# Reshaping a nanobody against an Mth938-like domain

The target was the Mth938-like domain-containing protein, or possibly one domain of it.

Target sequence: MIDSYRFGRIVIDGEEYTSDVIVYQDRVDGGWWRREGHTLRKEDLKDVLEGSPRLLIIGTGAYGRMKVPDETRRFIESRGIELQILKTGEACEAYNRLPDKEGAVAALHLTC

Starting nanobody: EVQLVESGGGLVQPGGSLTLSCAASGSSISSYNMAWYRQAPGKKRELVAGIGADGITDYMDSVKGRFTISRDNAKNSVYLQMNSLRAEDTAVYYCAAEEDTGYFFSVGDEYWGQGTLVTVSS

The predicted pose of the binder on its target:
């Protein structure tokens, strides 16, 4: 359950994170970083993709500044993964509204 | 209810530096996320740098390492230190404030300054 989100801060199950996060059904990875801070590459999602999620929600930042290149999008979709790309506030809402979080992962950029 | 006035723009040579200031009035900016945007002629307005109410910052990749955003809540002001300026940094720079409403970073009240022109030219 994502409790709150604001620029640079997210609270998940009562725990606060100030760096980018990946939210799994049963845990949060609070140390997500990318080689290019505002461009998402398939290499930045290695651990996520190894889990073979059914749904990946990508939060592109409060202002949507993180880009998801077509190459990255196509790579994810070629694995049979449903992909949603939203500004992080909307991504949090989408994740919370899922009736079932099994196989769902949210990768969230917290700042720009 | 928040009025924002930018200053510090001007003509500068490539490699030079400028400090932009954004003075806020009407209300305290302490609960606001603050940002600098810029708009070059013929281009869309783009985010340059942001600073959260608690001081967390982020930058456009092309300015990271050259620009520094900061805030001084006691002076109700936000600053943009611009170093190693390039011709492509030429733009009108705008200060913006968005109220930090918490959950889902929803759009609260949003306020904009009138802009200050920065020209980087030989």
């Amino acid at each position: 359950m994502i409790d709150s989100y604001r620029f640079g801060r997210i609270v998940i199950d009562g725990e606060e994170y100030t760096s980018d996060v990946i939210v799994y059904q049963d845990r949060v990875d609070g140390g997500w970083w990318r080689r290019e801070g505002h461009t998402l590459r398939k290499e930045d999602l290695k651990d996520v993709l190894e889990g073979s999620p059914r749904l990946l929600i990508i939060g592109t930042g409060a202002y949507g500044r993180m880009k998801v290149p077509d190459e990255t999008r196509r790579f994810i979709e070629s694995r049979g993964i449903e992909l949603q790309i939203l500004k992080t506030g909307e991504a949090c809402e989408a994740y919370n509204r899922l009736p079932d979080k099994e196989g769902a992962v949210a990768a969230l950029h917290l700042t720009c | 209810e928040v009025q924002l006035v930018e200053s510090g723009g001007g003509l500068v040579q490539p490699g030079g530096s400028l400090t932009l200031s954004c003075a806020a009035s009407g209300s305290s900016i302490s609960s606001y996320n603050m940002a600098w945007y810029r708009q070059a002629p013929g281009k869309k307005r783009e985010l340059v740098a942001g600073i959260g109410a608690d001081g967390i910052t982020d930058y456009m990749d092309s300015v990271k390492g050259r620009f520094t955003i900061s805030r001084d809540n006691a002076k109700n002001s936000v600053y943009l230190q611009m170093n190693s300026l390039r011709a492509e940094d030429t733009a009108v720079y705008y200060c913006a404030a968005e109220e930090d409403t918490g959950y889902f970073f929803s759009v609260g009240d949003e306020y904009w300054g009138q802009g200050t022109l920065v020209t980087v030219s030989s």

The site on the target comprised the strands and turn from Asp3 to Arg9, a helix bearing Gly89 and Glu90, and loop residues including His38, Ala62, Tyr63, Lys87 and Cys112. Numbering is sequential along each chain and follows no antibody scheme.

All structures were predicted, and each outcome came from comparing computed interfaces, with nothing measured. Every round applied substitutions to the best nanobody so far, called the parent. Substituted residues always belong to the binder, and the residues they touch to the target.

## Round 1

The substitutions were p.Ile51Phe + p.Phe104Met + p.Phe105Trp. Ile51 in CDR2 grazed target Phe7. In CDR3, Phe104 paired backbones with target Tyr5 and lay against Gly89, Cys92 and Glu93, while Phe105 had no consistent partner.

The modelled interaction got weaker. No reliable pose emerged, and the three effects could not be separated.

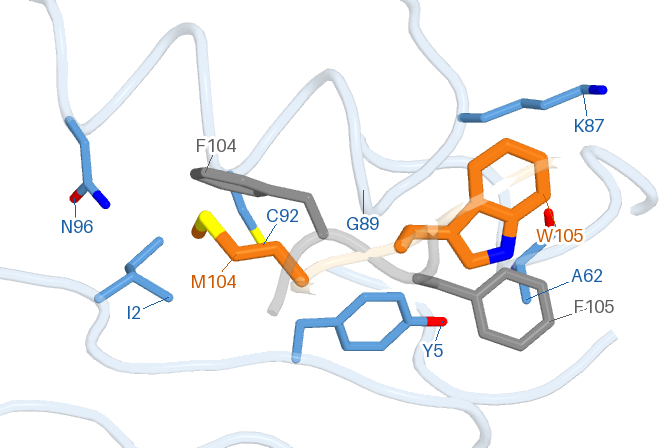
The substitutions p.Phe104Met + p.Phe105Trp are shown with target Tyr5, Gly89 and Cys92, with old side chains gray, new ones orange and target residues blue. In every panel, a dashed line is a polar contact in that particular model; the text counts only contacts that most of the models share.

## Round 2

Next, p.Ile51Leu alone changed the CDR2 residue that lightly touched target Phe7.

It came out behind in the prediction, with no dependable placement on the target. So marginal a contact does not explain the loss; isoleucine's branching near the backbone may help shape CDR2.

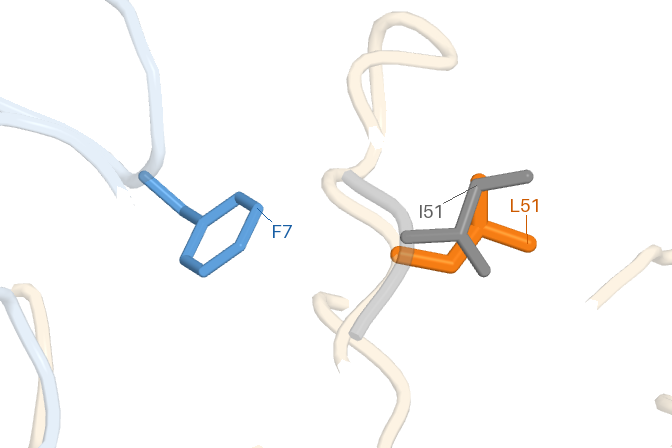
Binder p.Ile51Leu is shown beside target Phe7.

## Round 3

Neighboring Gly52, which also brushed target Phe7, received a long, positively charged side chain through p.Gly52Lys.

The calculation disfavored it and left the pose uncertain. Glycine fits where other residues cannot, so there may be little room here.

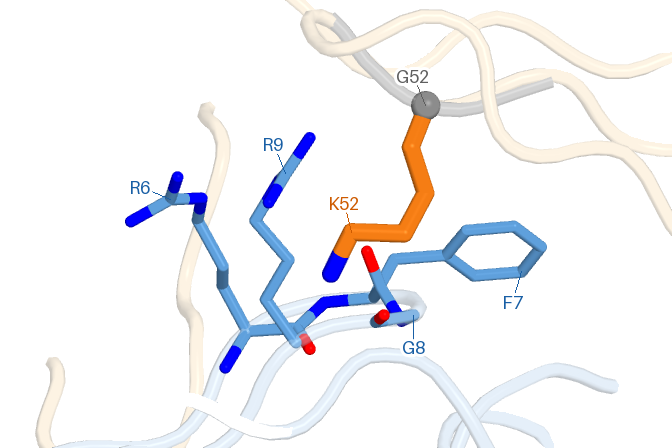
Binder p.Gly52Lys is overlaid on the parent's pose near target Arg6, Phe7, Gly8 and Arg9.

## Round 4

In CDR3, p.Glu98Gly removed a side chain that hydrogen-bonded to target Tyr63.

This was predicted to weaken binding, and the variant could not be placed confidently. Losing the bond is a plausible cause, as is the flexibility that glycine adds.

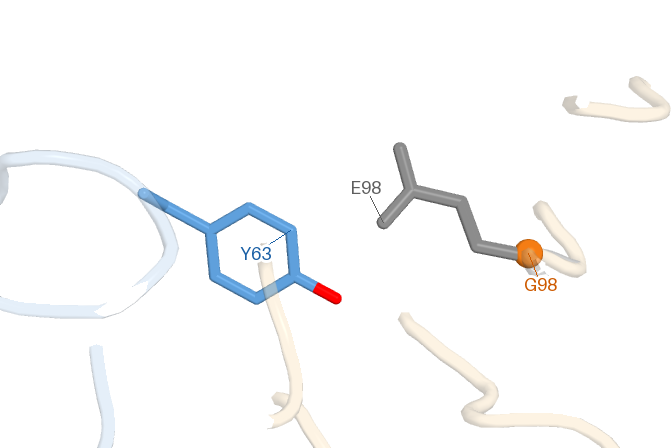
Binder p.Glu98Gly is overlaid on the parent's pose beside target Tyr63.

## Round 5

With p.Glu98Trp, the same hydrogen-bonding partner of target Tyr63 became a large aromatic residue.

The change was computed to be unfavorable, again without a trustworthy pose. Since both removing and enlarging the side chain fared worse, glutamate's ability to accept a hydrogen bond probably mattered.

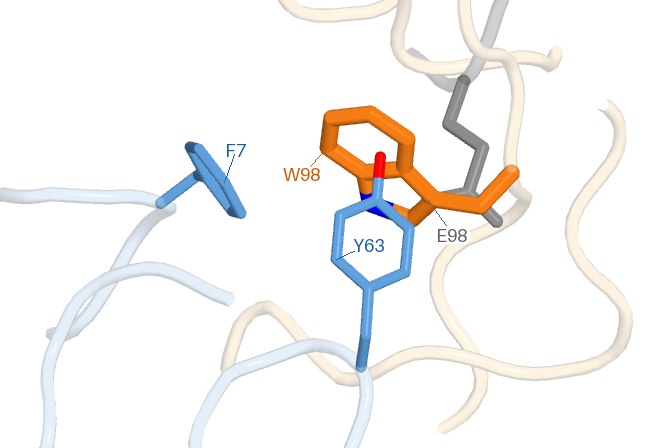
Binder p.Glu98Trp appears with target Phe7 and Tyr63.

## Round 6

The substitution p.Ile56Trp enlarged a CDR2 residue that rested on target Gly8 and Thr18.

The variant came out behind in the prediction, so the starting design remained the parent. The pose was unresolved, but tryptophan may be too bulky for a spot close to the target's backbone.

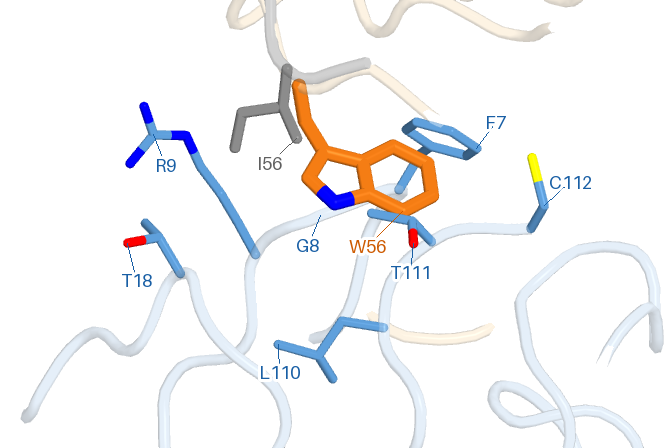
Binder p.Ile56Trp is overlaid on the parent's pose near target Gly8, Arg9 and Thr18.

## Round 7

This round combined p.Asp54Trp + p.Gly102Ala + p.Tyr103Glu. Asp54 in CDR2 just reached target Arg9. In CDR3, Gly102 skimmed target Tyr5 and Arg6, and Tyr103 leaned on Ser4.

The modelled interaction got much stronger, and all three substitutions entered the new parent. Trp54 lay against target Arg9. Ala102 and Glu103 hydrogen-bonded through their backbones to target Arg6, and Glu103 also paired backbones with target Tyr5, against which binder Phe104 now packed.

An aromatic face suits arginine's flat, charged tip, and CDR3 may have settled better along the target's strand. No single substitution can take the credit.

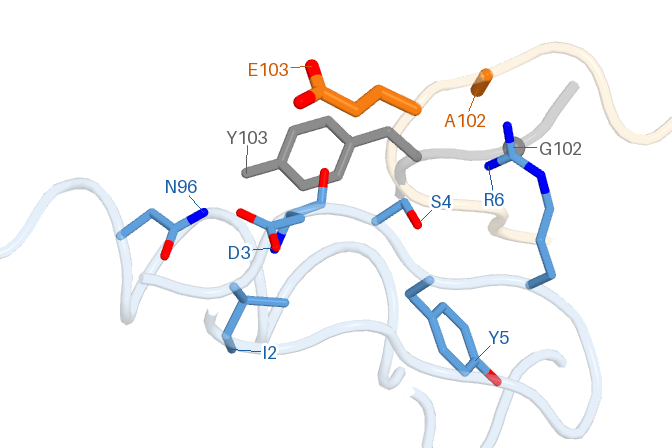
Binder p.Gly102Ala + p.Tyr103Glu appear with target Asp3, Ser4, Tyr5 and Arg6.

## Round 8

Ser106 in CDR3 sat at the fringe of target Ala62, Lys87, Gly89 and Glu90, and p.Ser106Asp gave it a negative charge.

The calculation strongly disfavored this. Asp106 found no lasting contact, and binder Ala102 and Glu103 lost their backbone bonds to target Arg6. Repulsion from target Glu90, or the cost of shielding a charge from water, may have displaced the loop.

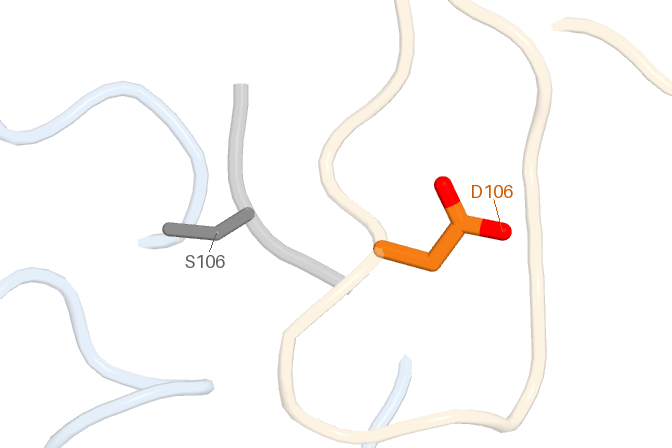
Binder p.Ser106Asp is shown with the parent overlaid on the new pose and no target residue near enough to draw.

## Round 9

The substitutions were p.Ala35Gly + p.Asp100Tyr + p.Phe105Tyr. Ala35 in CDR1 grazed target Tyr63, and Asp100 packed and formed a salt bridge with target Arg6. In this parent, Phe105 paired backbones with target Tyr5 and lay against Tyr5, Phe7 and Ala62.

The combination was predicted to weaken binding greatly and yielded no reliable pose. Tyrosine cannot preserve the salt bridge, a possible cause, though any of the changes could have contributed.

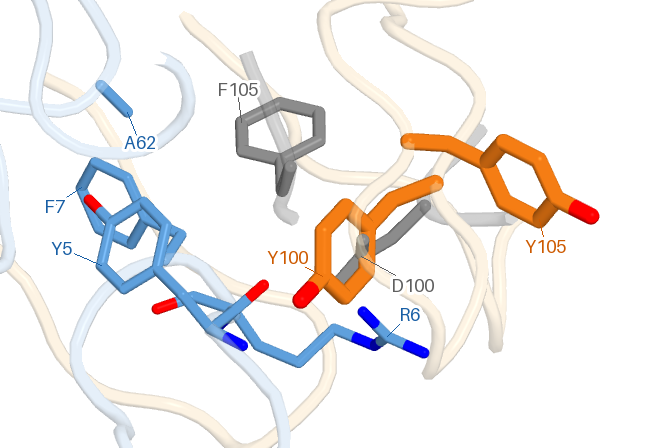
Binder p.Asp100Tyr + p.Phe105Tyr are overlaid on the parent's pose near target Tyr5, Arg6, Phe7 and Ala62.

## Round 10

Through p.Val107Ile, a CDR3 side chain resting on target Tyr63 grew by one carbon.

The modelled interaction got weaker. Ile107 no longer packed against that tyrosine and only brushed target Lys87, suggesting a space that fitted valine closely.

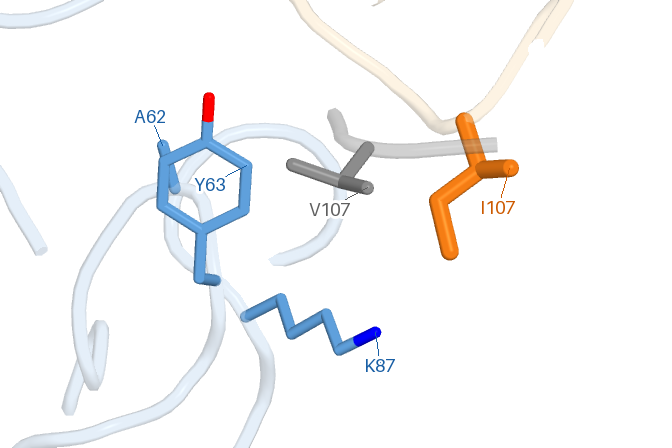
Binder p.Val107Ile appears with target Ala62, Tyr63 and Lys87.

## Round 11

Next came p.Ile51Leu + p.Gly52Trp + p.Phe105Ile. Ile51 and Gly52 lightly touched target Phe7, while Phe105 bonded to the backbone of target Tyr5 and packed with Tyr5, Phe7 and Ala62.

The variant came out far behind in the prediction, its placement uncertain. Leu51 had already been disfavored alone in the starting design; crowding at position 52 and losing the ring at 105 may have added to the cost.

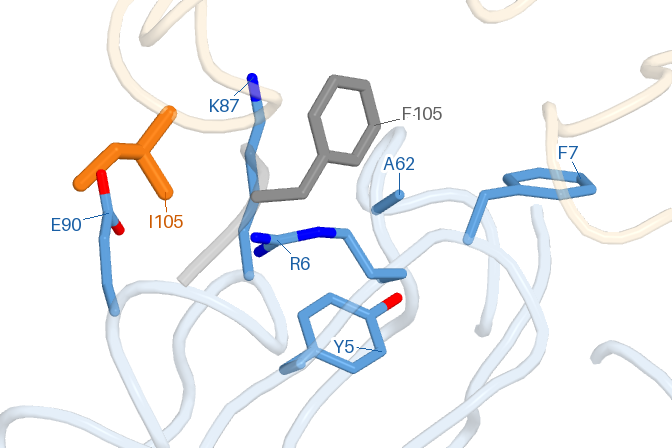
Binder p.Phe105Ile is overlaid on the parent's pose near target Tyr5, Phe7 and Ala62.

## Round 12

This round joined p.Ile56Gly + p.Phe105Val + p.Val107Pro. Ile56 rested on target Gly8 and Thr18, Phe105 on Tyr5, Phe7 and Ala62, and Val107 on Tyr63.

The set was computed to be highly unfavorable. Gly56 merely skimmed target Phe7 and Val105 had no stable partner, although Pro107 packed against target Ala62 and Tyr63. Binder Ala102 and Glu103 lost their bonds to target Arg6, and backbone pairing with target Tyr5 passed from Glu103 and Phe105 to Phe104. CDR3 seems to have slipped along the strand, though the responsible substitution was not isolated.

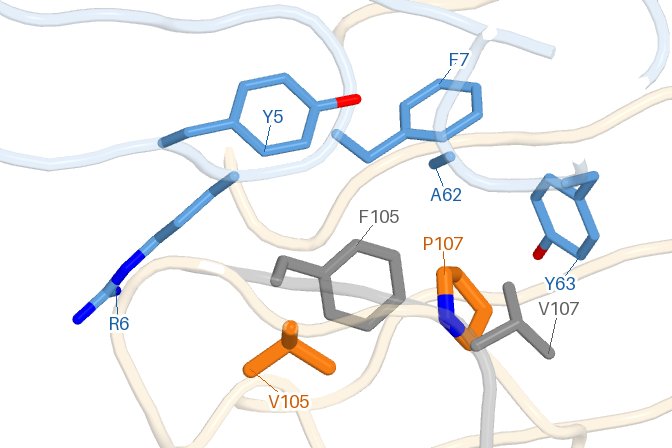
Binder p.Phe105Val + p.Val107Pro appear with target Tyr5, Phe7, Ala62 and Tyr63.

## Round 13

On its own, p.Phe105Gln replaced the ring lying against target Tyr5, Phe7 and Ala62 with a polar amide.

The calculation disfavored it. Gln105 kept the backbone pairing with target Tyr5, packed along Tyr5 to Phe7, and hydrogen-bonded to Phe7's backbone. Binder Thr101 gained a backbone bond to target Arg6 as Glu103 lost its own, and Val107 reached target Ala62. The new contacts apparently did not compensate for the aromatic packing.

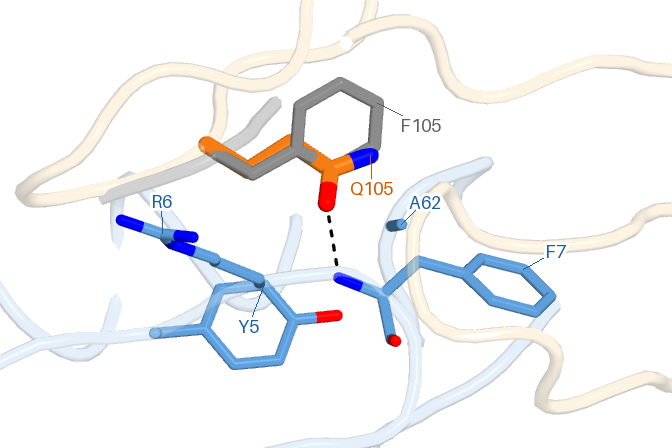
Binder p.Phe105Gln is shown with target Tyr5, Arg6, Phe7 and Ala62.

## Round 14

Ser106, in glancing contact with target Ala62, Lys87, Gly89 and Glu90, became nonpolar through p.Ser106Val.

This was predicted to strengthen binding, and the variant became the parent. Val106 nestled against target Lys87, Gly89 and Glu90. Binder Val107 added packing with target Ala62 and Lys87, and Asp100 gained a hydrogen bond to the backbone of target Phe7.

Lysine and glutamate have hydrocarbon stems beneath their charges. Valine probably covered these in a way that neither serine nor aspartate could.

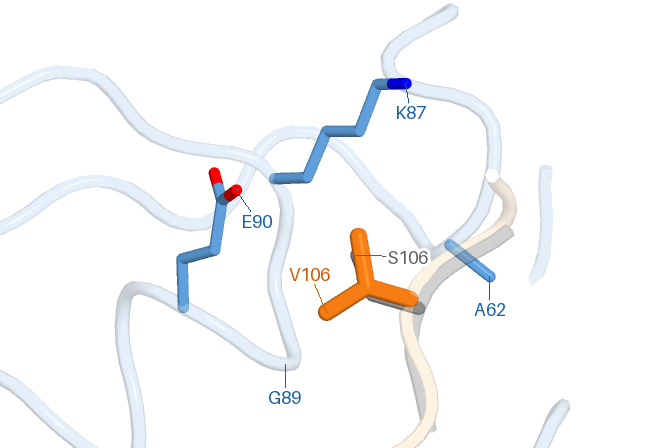
Binder p.Ser106Val is shown with target Ala62, Lys87, Gly89 and Glu90.

## Round 15

The substitution p.Glu103His changed a CDR3 residue whose backbone paired with that of target Tyr5.

The modelled interaction got much weaker. His103 held no consistent contact. Binder Phe105 lost its pairing with target Tyr5, Phe104 left target Asp3, and Asp100 lost its bond to target Phe7. Glutamate may support the loop's arrangement, although a backbone contact alone does not explain the side-chain preference.

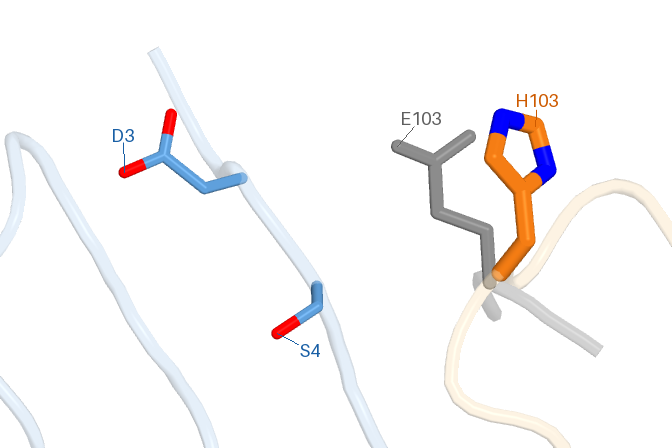
Binder p.Glu103His appears with target Asp3 and Ser4.

## Round 16

Near the end of CDR3, p.Glu110Met removed the charge from a residue that only grazed target Tyr63.

The change was strongly disfavored by the calculation. Met110 had no steady partner, and binder Ala35, Asp100 and Glu103 lost contacts with target Tyr63, Phe7 and Tyr5, respectively. Such scattered losses suggest an indirect role for glutamate in positioning CDR3.

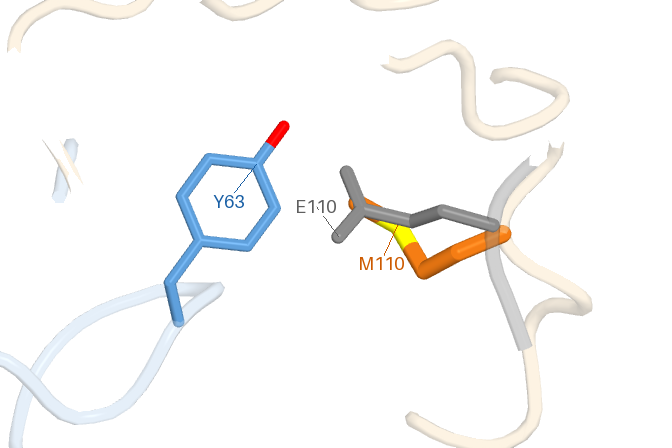
Binder p.Glu110Met is shown beside target Tyr63.

## Round 17

The substitutions were p.Trp54Gln + p.Phe104Thr + p.Phe105Val. Trp54 lay against target Arg6 and Arg9. Phe104 spanned target Ile2 to Tyr5 and the helix at Gly89, Cys92 and Glu93. Phe105 paired backbones with target Tyr5 and packed with Tyr5 and Ala62.

The variant came out far behind in the prediction, with no dependable pose. Removing three aromatic side chains probably cost too much packing, but their individual shares are unknown.

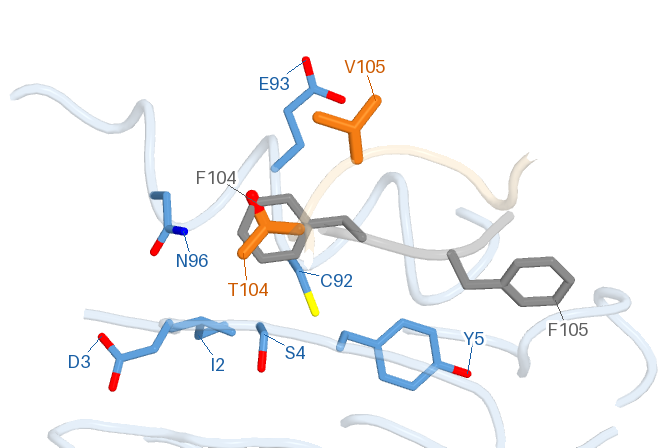
Binder p.Phe104Thr + p.Phe105Val appear with target Ile2, Tyr5, Cys92 and Glu93.

## The resulting design

The best design was that of round 14, carrying p.Asp54Trp + p.Gly102Ala + p.Tyr103Glu + p.Ser106Val. Its interface was modelled with confidence, and its predicted binding was much stronger than at the start.

Final sequence: EVQLVESGGGLVQPGGSLTLSCAASGSSISSYNMAWYRQAPGKKRELVAGIGAWGITDYMDSVKGRFTISRDNAKNSVYLQMNSLRAEDTAVYYCAAEEDTAEFFVVGDEYWGQGTLVTVSS

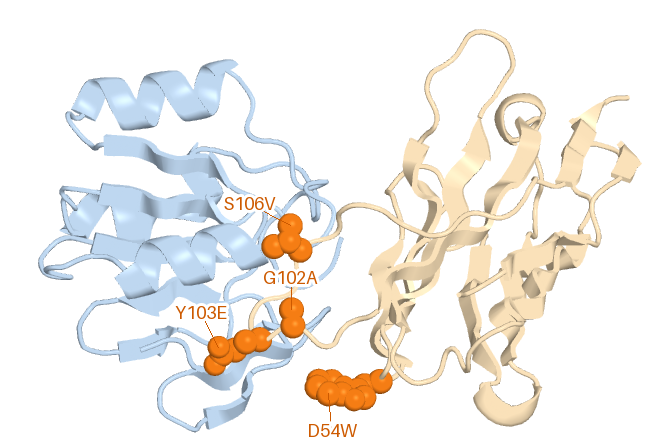
The whole final complex shows the target in pale blue, the binder in pale orange and the side chains changed from the start as orange spheres.

## What this target wants

The predictions favor a CDR3 that pairs backbones with target Tyr5 through binder positions 103 and 105, with glutamate preferred over histidine at 103 and phenylalanine over glutamine at 105. They also favor compact nonpolar residues: Val106 against target Lys87, Gly89 and Glu90, and Val107 against target Ala62 and Tyr63.

In the favored model, binder Phe104 bridged strand and helix, Asp100 formed a salt bridge with target Arg6, and Trp54 covered target Arg6 and Arg9, though none was varied alone. The unaltered framework contributed too: Tyr37 and Leu47 met target Tyr63, Met60 lay against target Arg65, and Asp58 hydrogen-bonded to target His38, Thr111 and Cys112.

On the binder, the predictions argue against leucine at 51, added bulk at 52, 56 or 107, and a negative charge at 106. They also favor keeping Glu98 and Glu110, the latter showing that a residue can matter with hardly any direct contact.